Mutations of a minibinder against a Lactococcus dithiol-disulfide isomerase

The surface covered by the binder was a largely helical face of the dithiol-disulfide isomerase from Lactococcus, where charged and polar side chains surround exposed nonpolar ones. The starting design, a 94-residue minibinder, lay across it with two helices, the loop between them and a strand. None of the binders described here was made or assayed, and all structures and effects on binding are computed predictions.

Target sequence: MTYEIQHYFTLFNDDFDFNQLETATYDWFLNPLITPTAVRNTRDAYHLTKDVTTYNAVFDRLERVTLDFLTVNFAGRKAGRAFLSALQTLMTGKTPLDYNNQVLRQILHQIDFDVADLIRNHQFARASLIRSQHNFHADKLTILPSSLIYDITRNDAVLINYLTQNQVTDYLHHQTAQEQLQVITQH

Starting binder sequence: MSDLLRFSLKVKRISEDDFSLEITEEIKKMVKKYLSEELEEEDEEFISDEVLESYAEETLDEILNVIKEDAPNLGDGETIDVELKNGRIYIKEK

Structure prediction before any mutation:
């Protein structure tokens, strides 16, 4: 039995635990977004200066890390998950403004990712970002992070805001997160 | 040339501590057009008007938030110049 999870999130401003992904039962699709609200929330969550210069600087770093993630993720979703896990560890105690080429090189080294593949796949990253942003809005989602869990056998979907490993487990047993959800059924 | 949009917004004060911006349909259409222009090149899907409307509203809300942070004391009826470039927001007080 396979569930598909479409997870929509913003890098640096998402408490989702990428180290604890259960992948034997769930097929994870990680869809990062950059929105004006997410940029502001990231700036403010890291207690950065509340001005437009800092807003734009945070936007630049979110764009950079998001495109780097999507480039790695294009080579394989396992590599993409490894990127996010290494990023979370390396950026502990830092702000988005500390993300740079040195951090990227450390991540690629830790996950044994070939830089040649990074260069080759970069051309597809922006199209992937645009598609994630389109799909998020087309599905009328408004909250980040949010996840759609598809049970293909039952042709059913459940929306879960702020997905955690406990909520994934609860969904399988008793649908505890359904109190927050719209049920989407398509045929 | 990079995608660049410039326009002016008129301040409408609500109280000593708060204001809104006069958002006309013309401004909304300009922002929607700005947001749409990078999305069609290599994708068979067109962005729906609903999606563009949602993006435009979020962008204009953030512009308001930026103006409140950087120029909180604009008087009723004053204008402020805004520039959008690749999603970044730039404002210029008179």
């Amino acid at each position: 039995m396979t569930y598909e999870i479409q997870h929509y999130f913003t890098l640096f401003n998402d408490d989702f635990d990428f180290n604890q992904l259960e992948t034997a039962t769930y097929d994870w699709f990680l869809n990062p977004l950059i929105t004006p609200t997410a940029v502001r929330n990231t700036r403010d969550a890291y207690h950065l200066t509340k001005d437009v210069t800092t807003y734009n600087a945070v936007f630049d770093r979110l764009e950079r890390v998001t495109l780097d993630f999507l480039t790695v993720n294009f080579a394989g979703r396992k590599a993409g998950r490894a990127f996010l896990s290494a990023l979370q560890t390396l950026m502990t105690g830092k702000t988005p403004l500390d993300y740079n080429n040195q951090v990227l090189r450390q991540i690629l080294h830790q996950i044994d990712f070939d830089v040649a593949d990074l260069i080759r796949n970069h051309q597809f990253a922006r199209a992937s970002l645009i598609r994630s942003q389109h799909n998020f809005h087309a599905d009328k989602l408004t909250i980040l992070p949010s996840s759609l869990i598809y049970d293909i056998t039952r042709n059913d979907a459940v929306l879960i805001n702020y997905l955690t490993q406990n909520q994934v487990t609860d969904y399988l047993h008793h649908q505890t997160a359904q109190e927050q959800l719209q049920v989407i059924t398509q045929h | 040339m990079s995608d660049l949009l410039r326009f002016s917004l008129k301040v409408k004060r609500i109280s000593e501590d708060d204001f809104s911006l006069e958002i006309t349909e013309e401004i909304k259409k300009m922002v929607k057009k700005y947001l749409s222009e990078e999305l069609e090149e290599e994708d068979e899907e067109f962005i729906s008007d609903e999606v563009l409307e949602s993006y435009a509203e979020e962008t204009l809300d953030e512009i308001l938030n930026v103006i409140k942070e950087d120029a909180p004391n604009l008087g009723d009826g004053e204008t402020i110049d805004v520039e959008l470039k690749n999603g970044r927001i730039y404002i210029k007080e008179k």

Each mutant was built on the best design available at that point, termed the reference, and compared with it. Mutated positions always belong to the binder.

(1) The first mutant had serine in place of Asp70, a second-helix residue that lay against target Asp51 and Val52 and hydrogen-bonded to the Val52 backbone. The prediction was that, if tested, it would come out level with the reference, and it was not retained. Serine only grazed Val52, which suggested that the aspartate's hydrogen bond was dispensable or offset by small changes elsewhere.

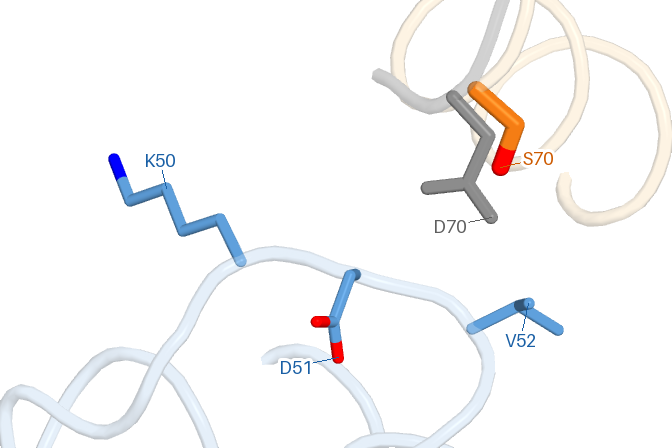
Serine (orange) in place of Asp70 (gray), with target Lys50, Asp51 and Val52 (blue). Dashes in these pictures mark polar contacts in a single prediction; the text counts only contacts that most of the models share.

(2) Aspartate was put in place of Glu50, which formed a salt bridge from the second helix to target Lys140. Modelled in complex with the target, this mutant seemed no different as a binder, and Glu50 stayed. The shorter acid made no lasting contact. The bridge probably contributed little, as is common for ion pairs exposed to water.

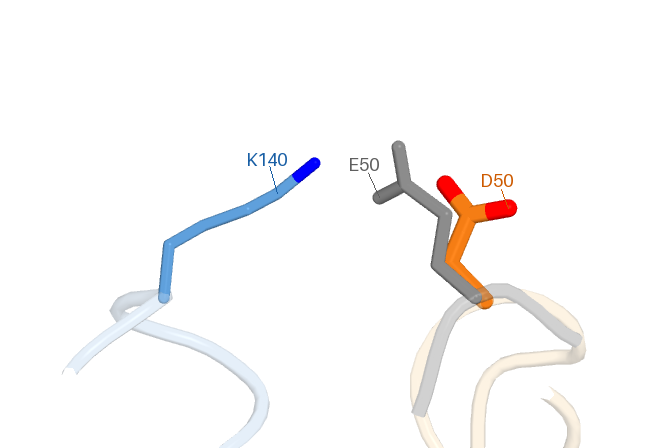
Aspartate in place of Glu50, with target Lys140.

(3) Lysine was introduced in place of Asp70, the residue beside target Asp51 and Val52. For binding, the mutation was predicted to be severely detrimental, and it was discarded. No reliable placement of the binder emerged. Since serine had been tolerated, the length or positive charge of lysine was a likelier cause than loss of the acid.

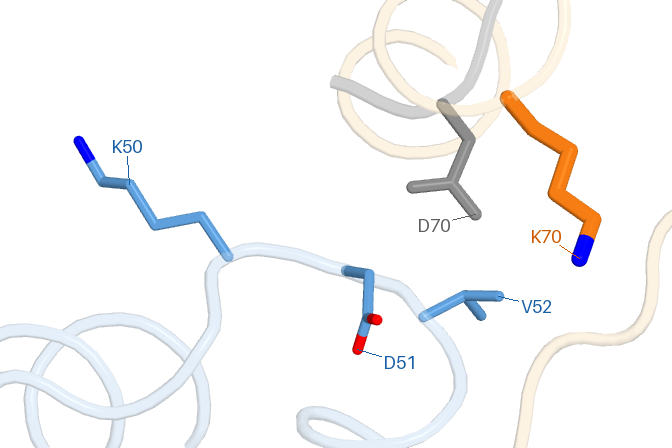
Lysine in place of Asp70, with target Lys50, Asp51 and Val52.

(4) Tryptophan was placed in the second helix instead of Asn65, which rested on target Arg40. The calculation flagged a possible large loss of affinity, and the reference stood. The complex could not be modelled with confidence, so any explanation was tentative, but the indole may have been too bulky for the space beside Arg40.

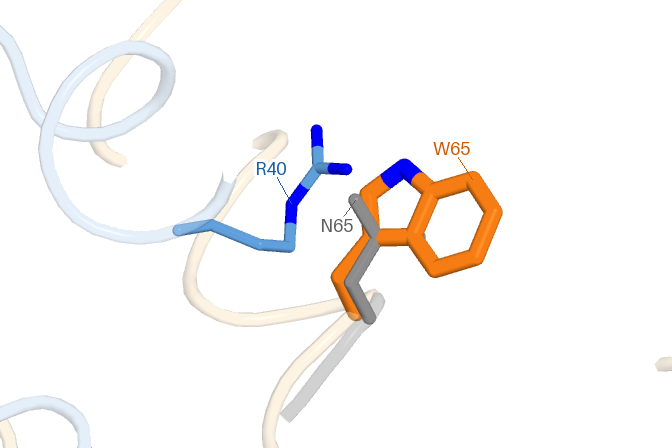
Tryptophan in place of Asn65, with target Arg40.

(5) This mutant carried methionine in place of Glu69, a second-helix residue that paired with target Arg43 and touched Lys50. In a test, it would be expected to fall far behind the reference, so Glu69 was kept. The models gave no trustworthy binding arrangement. Methionine is uncharged, and these basic target residues probably required an acidic partner.

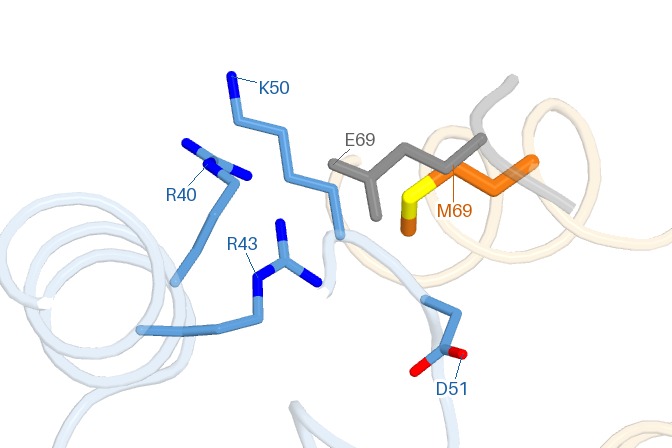
Methionine in place of Glu69, with target Arg40, Arg43, Lys50 and Asp51.

(6) Phenylalanine in place of Tyr55 was combined with arginine in place of Glu62, both in the second helix. The tyrosine had hydrogen-bonded to target Gln133 and lain on His137, while the glutamate had touched target Pro36 and Tyr55 and paired with Arg40. As modelled, the mutant appeared a much weaker binder and was rejected. Its position on the target was uncertain. Repulsion between the new arginine and target Arg40 was plausible, but could not be separated from loss of the tyrosine hydroxyl.

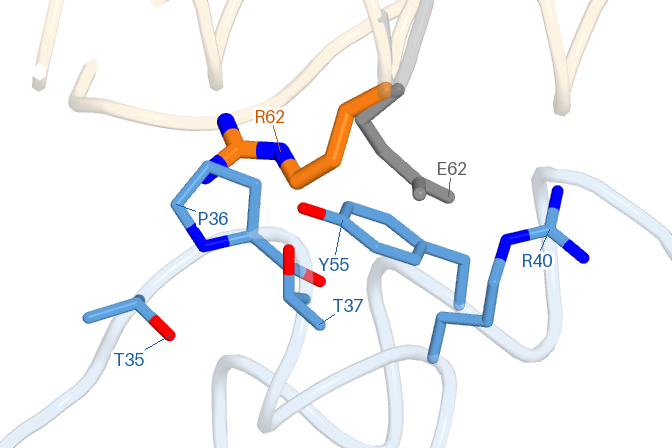
Arginine in place of Glu62, with the mutant laid onto the earlier design's pose beside target Thr35, Pro36, Thr37, Arg40 and Tyr55.

(7) In the first helix, tyrosine in place of Leu39 accompanied leucine in place of Asp43. Leu39 had contacted target Ile130, and Asp43 had formed a salt bridge with Arg131. The pair was predicted to benefit binding, and the mutant became the reference. Tyr39 kept the Ile130 contact and added a hydrogen bond to target Gln133, while Leu43 settled against Ile130, Arg131 and His134. Fuller nonpolar coverage of this target helix apparently outweighed the lost ion pair, although neither mutation could be credited alone.

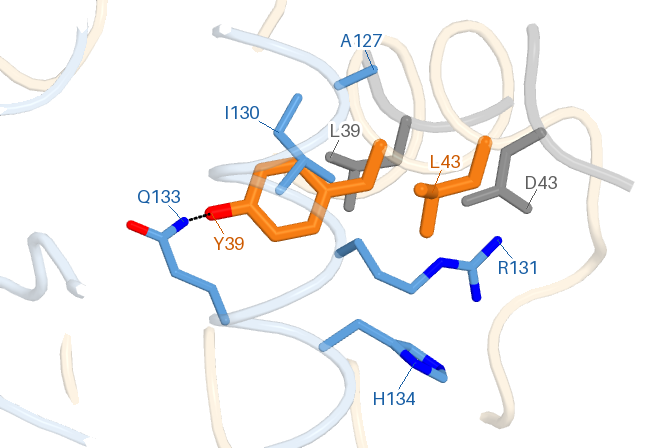
Tyrosine in place of Leu39 and leucine in place of Asp43, with target Ala127, Ile130, Arg131, Gln133 and His134.

(8) Asparagine was put in place of Glu42, which lay in the first helix against target Arg126, Ala127 and Ile130. The computed result pointed to little or no change in affinity, and the mutation was not adopted. Asparagine still reached Ala127 and Ile130, implying that neither the charge nor the Arg126 contact mattered much.

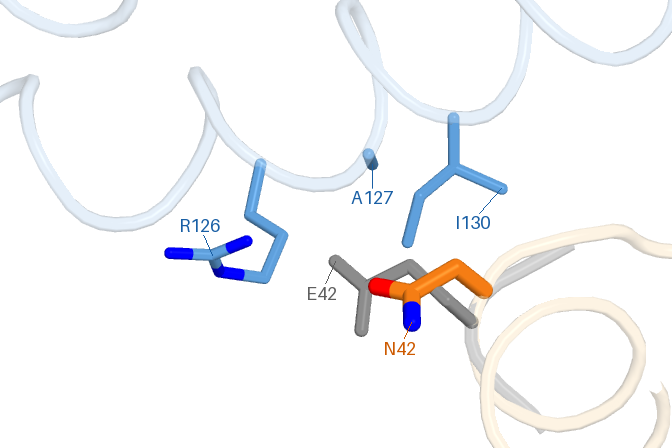
Asparagine in place of Glu42, with target Arg126, Ala127 and Ile130.

(9) This mutant had glutamate in place of Tyr55, then resting on target His137, and leucine in place of Asn65, which touched Arg40. Were it tested, it would be expected to match the reference, which was left unchanged. Glu55 still met His137, and Leu65 scarcely reached Arg40. Binder Glu62 gained a hydrogen bond to target Thr37 as Glu58 lost one. Tyrosine thus seemed replaceable at position 55, although the mutations might have offset each other.

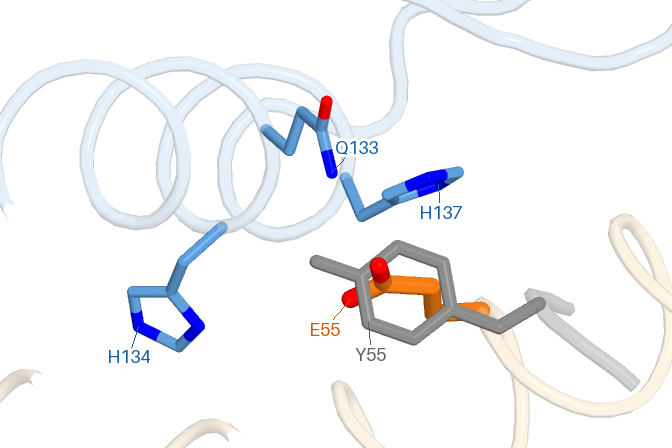
Glutamate in place of Tyr55, with target Gln133, His134 and His137.

(10) Tryptophan was introduced in place of Tyr55, whose ring lay on target His137. In the modelled complex this appeared to be a stronger binder, and it became the reference. The indole spanned target Gln133, His134 and His137, and its broader face probably buried more of that helix. Binder Glu62 also moved from packing on target Arg40 and Tyr55 to hydrogen-bonding with Thr37.

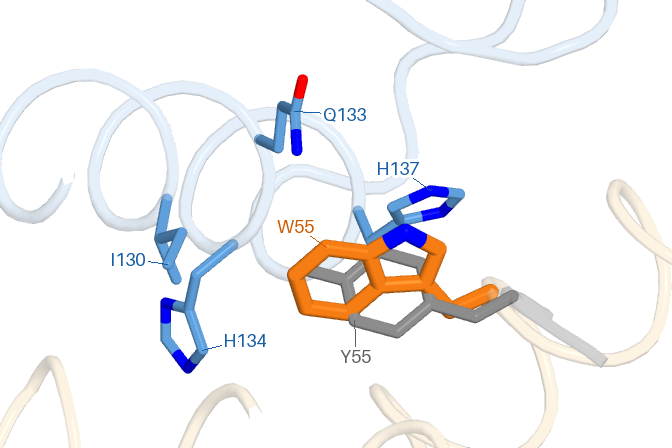
Tryptophan in place of Tyr55, with target Ile130, Gln133, His134 and His137.

(11) Tyrosine was put in place of Leu43, which contacted target Ile130, Arg131 and His134. Its predicted effect on binding was strongly detrimental, and leucine was retained. The tyrosine hydrogen-bonded to Arg131 and the backbone of target Ala127, but both it and binder Trp55 lost touch with His134. The larger ring may have disturbed neighbouring packing in a way that new hydrogen bonds could not repay.

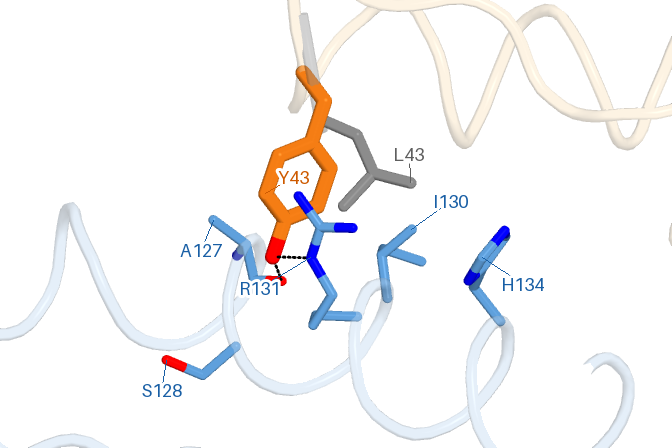
Tyrosine in place of Leu43, with target Ala127, Ser128, Ile130, Arg131 and His134.

(12) The next mutant carried isoleucine in place of Tyr39, which lay on target Ile130. The modelling signalled a possible steep drop in affinity, and it was set aside. Isoleucine hardly met Ile130, and binder Glu42 lost its contacts with target Arg126 and Ile130. A short, β-branched side chain seemingly lacked the reach needed here.

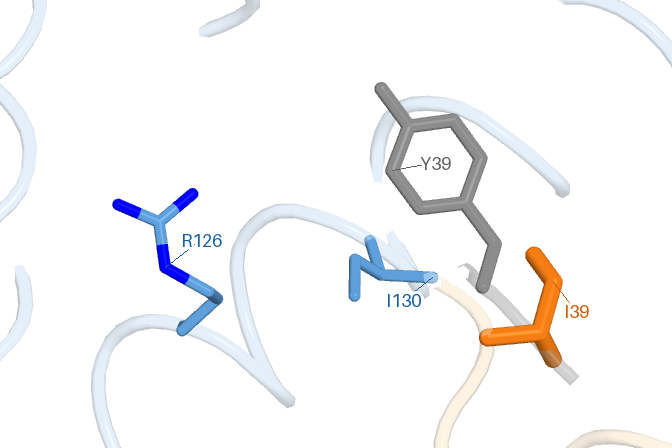
Isoleucine in place of Tyr39, with target Arg126 and Ile130.

(13) Asparagine in place of Asp70 was paired with proline in place of Gly87. The aspartate had touched target Val52 and bonded to its backbone, and the glycine, in a loop, had brushed target Tyr55 and Phe59. If tested, the mutant was predicted to trail the reference by a wide margin, so neither mutation was kept. Asn70 turned to target Arg43 and Asp51, Pro87 met target Ile34 and Leu129, and binder Leu43 left Ile130 and His134. Proline may have reshaped the loop and shifted the binder, but its effect was not isolated.

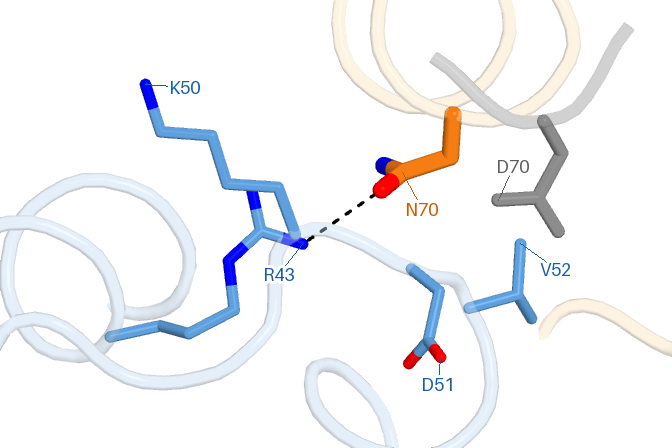
Asparagine in place of Asp70, with target Arg43, Lys50, Asp51 and Val52.

(14) Glutamine was put in place of Glu38, a first-helix residue paired with target Arg126. The modelled mutant seemed to bind about as well as the reference and was not taken forward. Glutamine had no persistent target contact, so this salt bridge also appeared expendable.

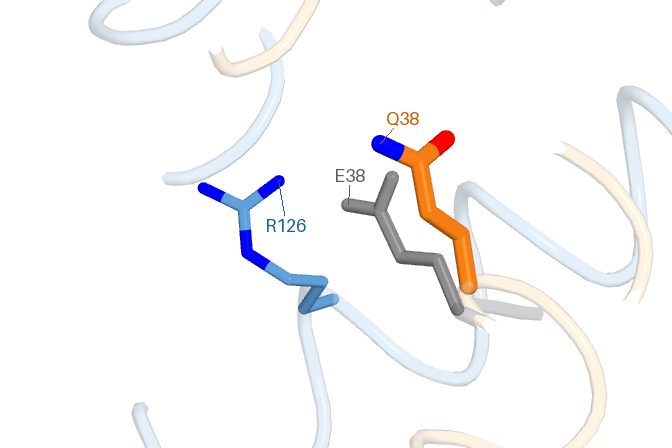
Glutamine in place of Glu38, with target Arg126.

(15) Aspartate was introduced in place of Glu69, which by then bridged target Arg40 and Arg43, touched Lys50 and sat near the like-charged Asp44. In terms of predicted binding the mutation was beneficial, and this mutant became the reference. Aspartate had the same neighbours and salt bridges, so its contacts did not explain the gain. A shorter acid may lose less conformational freedom on binding; as methionine had suggested, the charge itself seemed important.

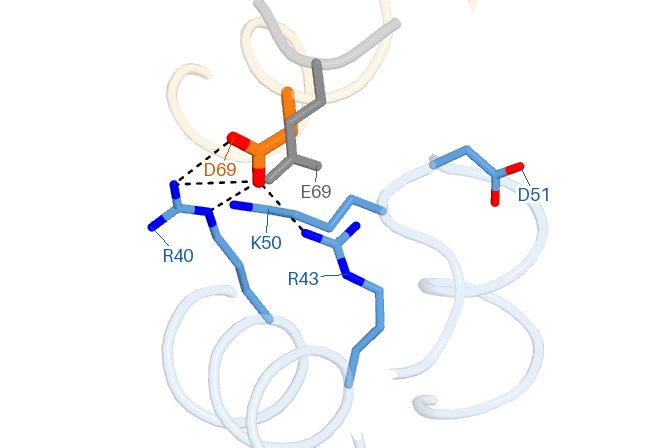
Aspartate in place of Glu69, with target Arg40, Arg43, Lys50 and Asp51.

(16) This mutant had glycine in place of Asn65, now only in marginal contact with target Arg40. The calculation indicated that affinity might be unaffected, and Asn65 remained. Glycine was similarly remote from Arg40. Taken with the leucine and tryptophan mutants, this suggested a position that contributed little but could not accept great bulk.

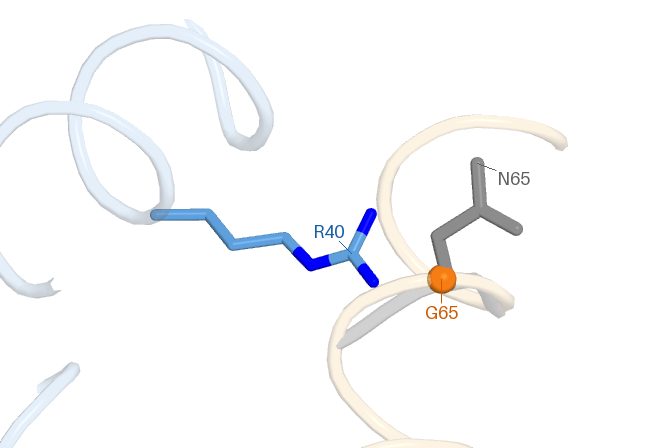
Glycine in place of Asn65, with target Arg40.

(17) Lysine was put in place of Trp55, which covered target Gln133, His134 and His137. A test would be expected to place it far behind the reference, and tryptophan was kept. Lysine reached only His137. Tyrosine and glutamate had made similarly limited contact, which supported the inference that tryptophan's advantage lay in its breadth.

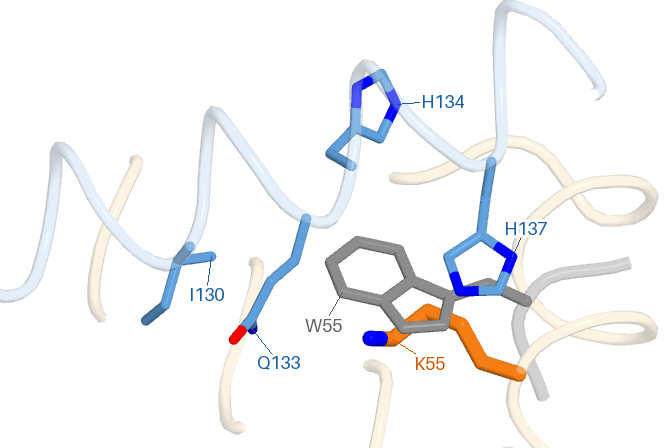
Lysine in place of Trp55, with target Ile130, Gln133, His134 and His137.

(18) Histidine in place of Tyr39 was combined with lysine in place of Glu62. The tyrosine had lain on target Ile130 and His134, and the glutamate had touched Pro36 and Thr37 and hydrogen-bonded to the latter's side chain and backbone. Modelled with the target, the mutant seemed a far weaker binder and was discarded. His39 retained only Ile130, and Lys62 stayed against Pro36 and Thr37 without the hydrogen bonds. Either loss could have been responsible.

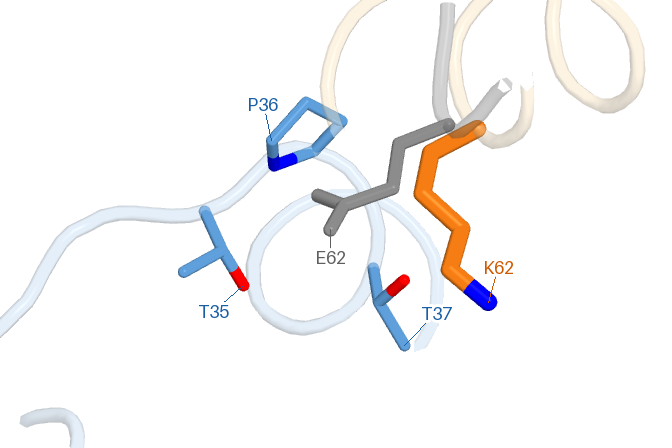
Lysine in place of Glu62, with target Thr35, Pro36 and Thr37.

The best design overall was mutant 15, which carried Tyr39, Leu43, Trp55 and Asp69. It was predicted to bind far better than the starting design, and its interface was modelled with confidence.

Final binder sequence: MSDLLRFSLKVKRISEDDFSLEITEEIKKMVKKYLSEEYEEELEEFISDEVLESWAEETLDEILNVIKDDAPNLGDGETIDVELKNGRIYIKEK

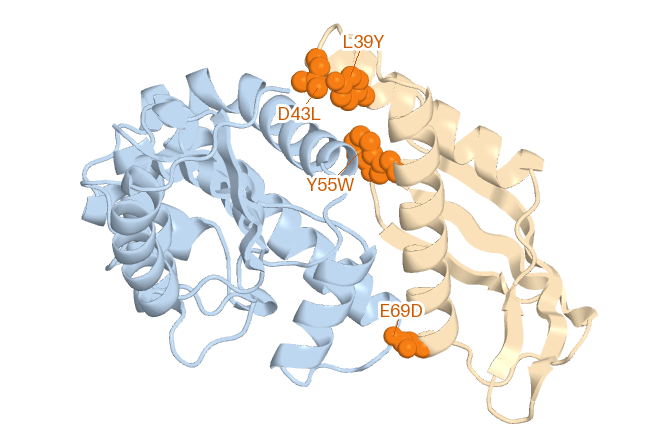
The final complex, with the target in pale blue, the binder in pale orange and the side chains that differ from the start as orange spheres.

The predictions favored broad packing along the target helix from Ala127 to Ala138, with tyrosine at binder position 39, leucine at 43 and tryptophan at 55. Beside target Arg40 and Arg43 they favored an acid at position 69, preferably aspartate. Binder Glu62, bonded to target Thr37, seemed worth preserving, although basic replacements were examined only alongside other mutations. Binder Arg88, paired with target Asp60 and Glu63, and Ile89, against target Val52 and Tyr55, held the strand to the target throughout the starting and final models but were never varied.

Binder positions 38, 42 and 50 tolerated conservative changes, 65 accepted glycine and 70 accepted serine. The predictions argued against isoleucine at 39, tyrosine at 43, lysine at 55 or 70, tryptophan at 65 and methionine at 69. Overall, they favored well-fitted packing and an acid at the target's arginine pair over the remaining salt bridges that were examined.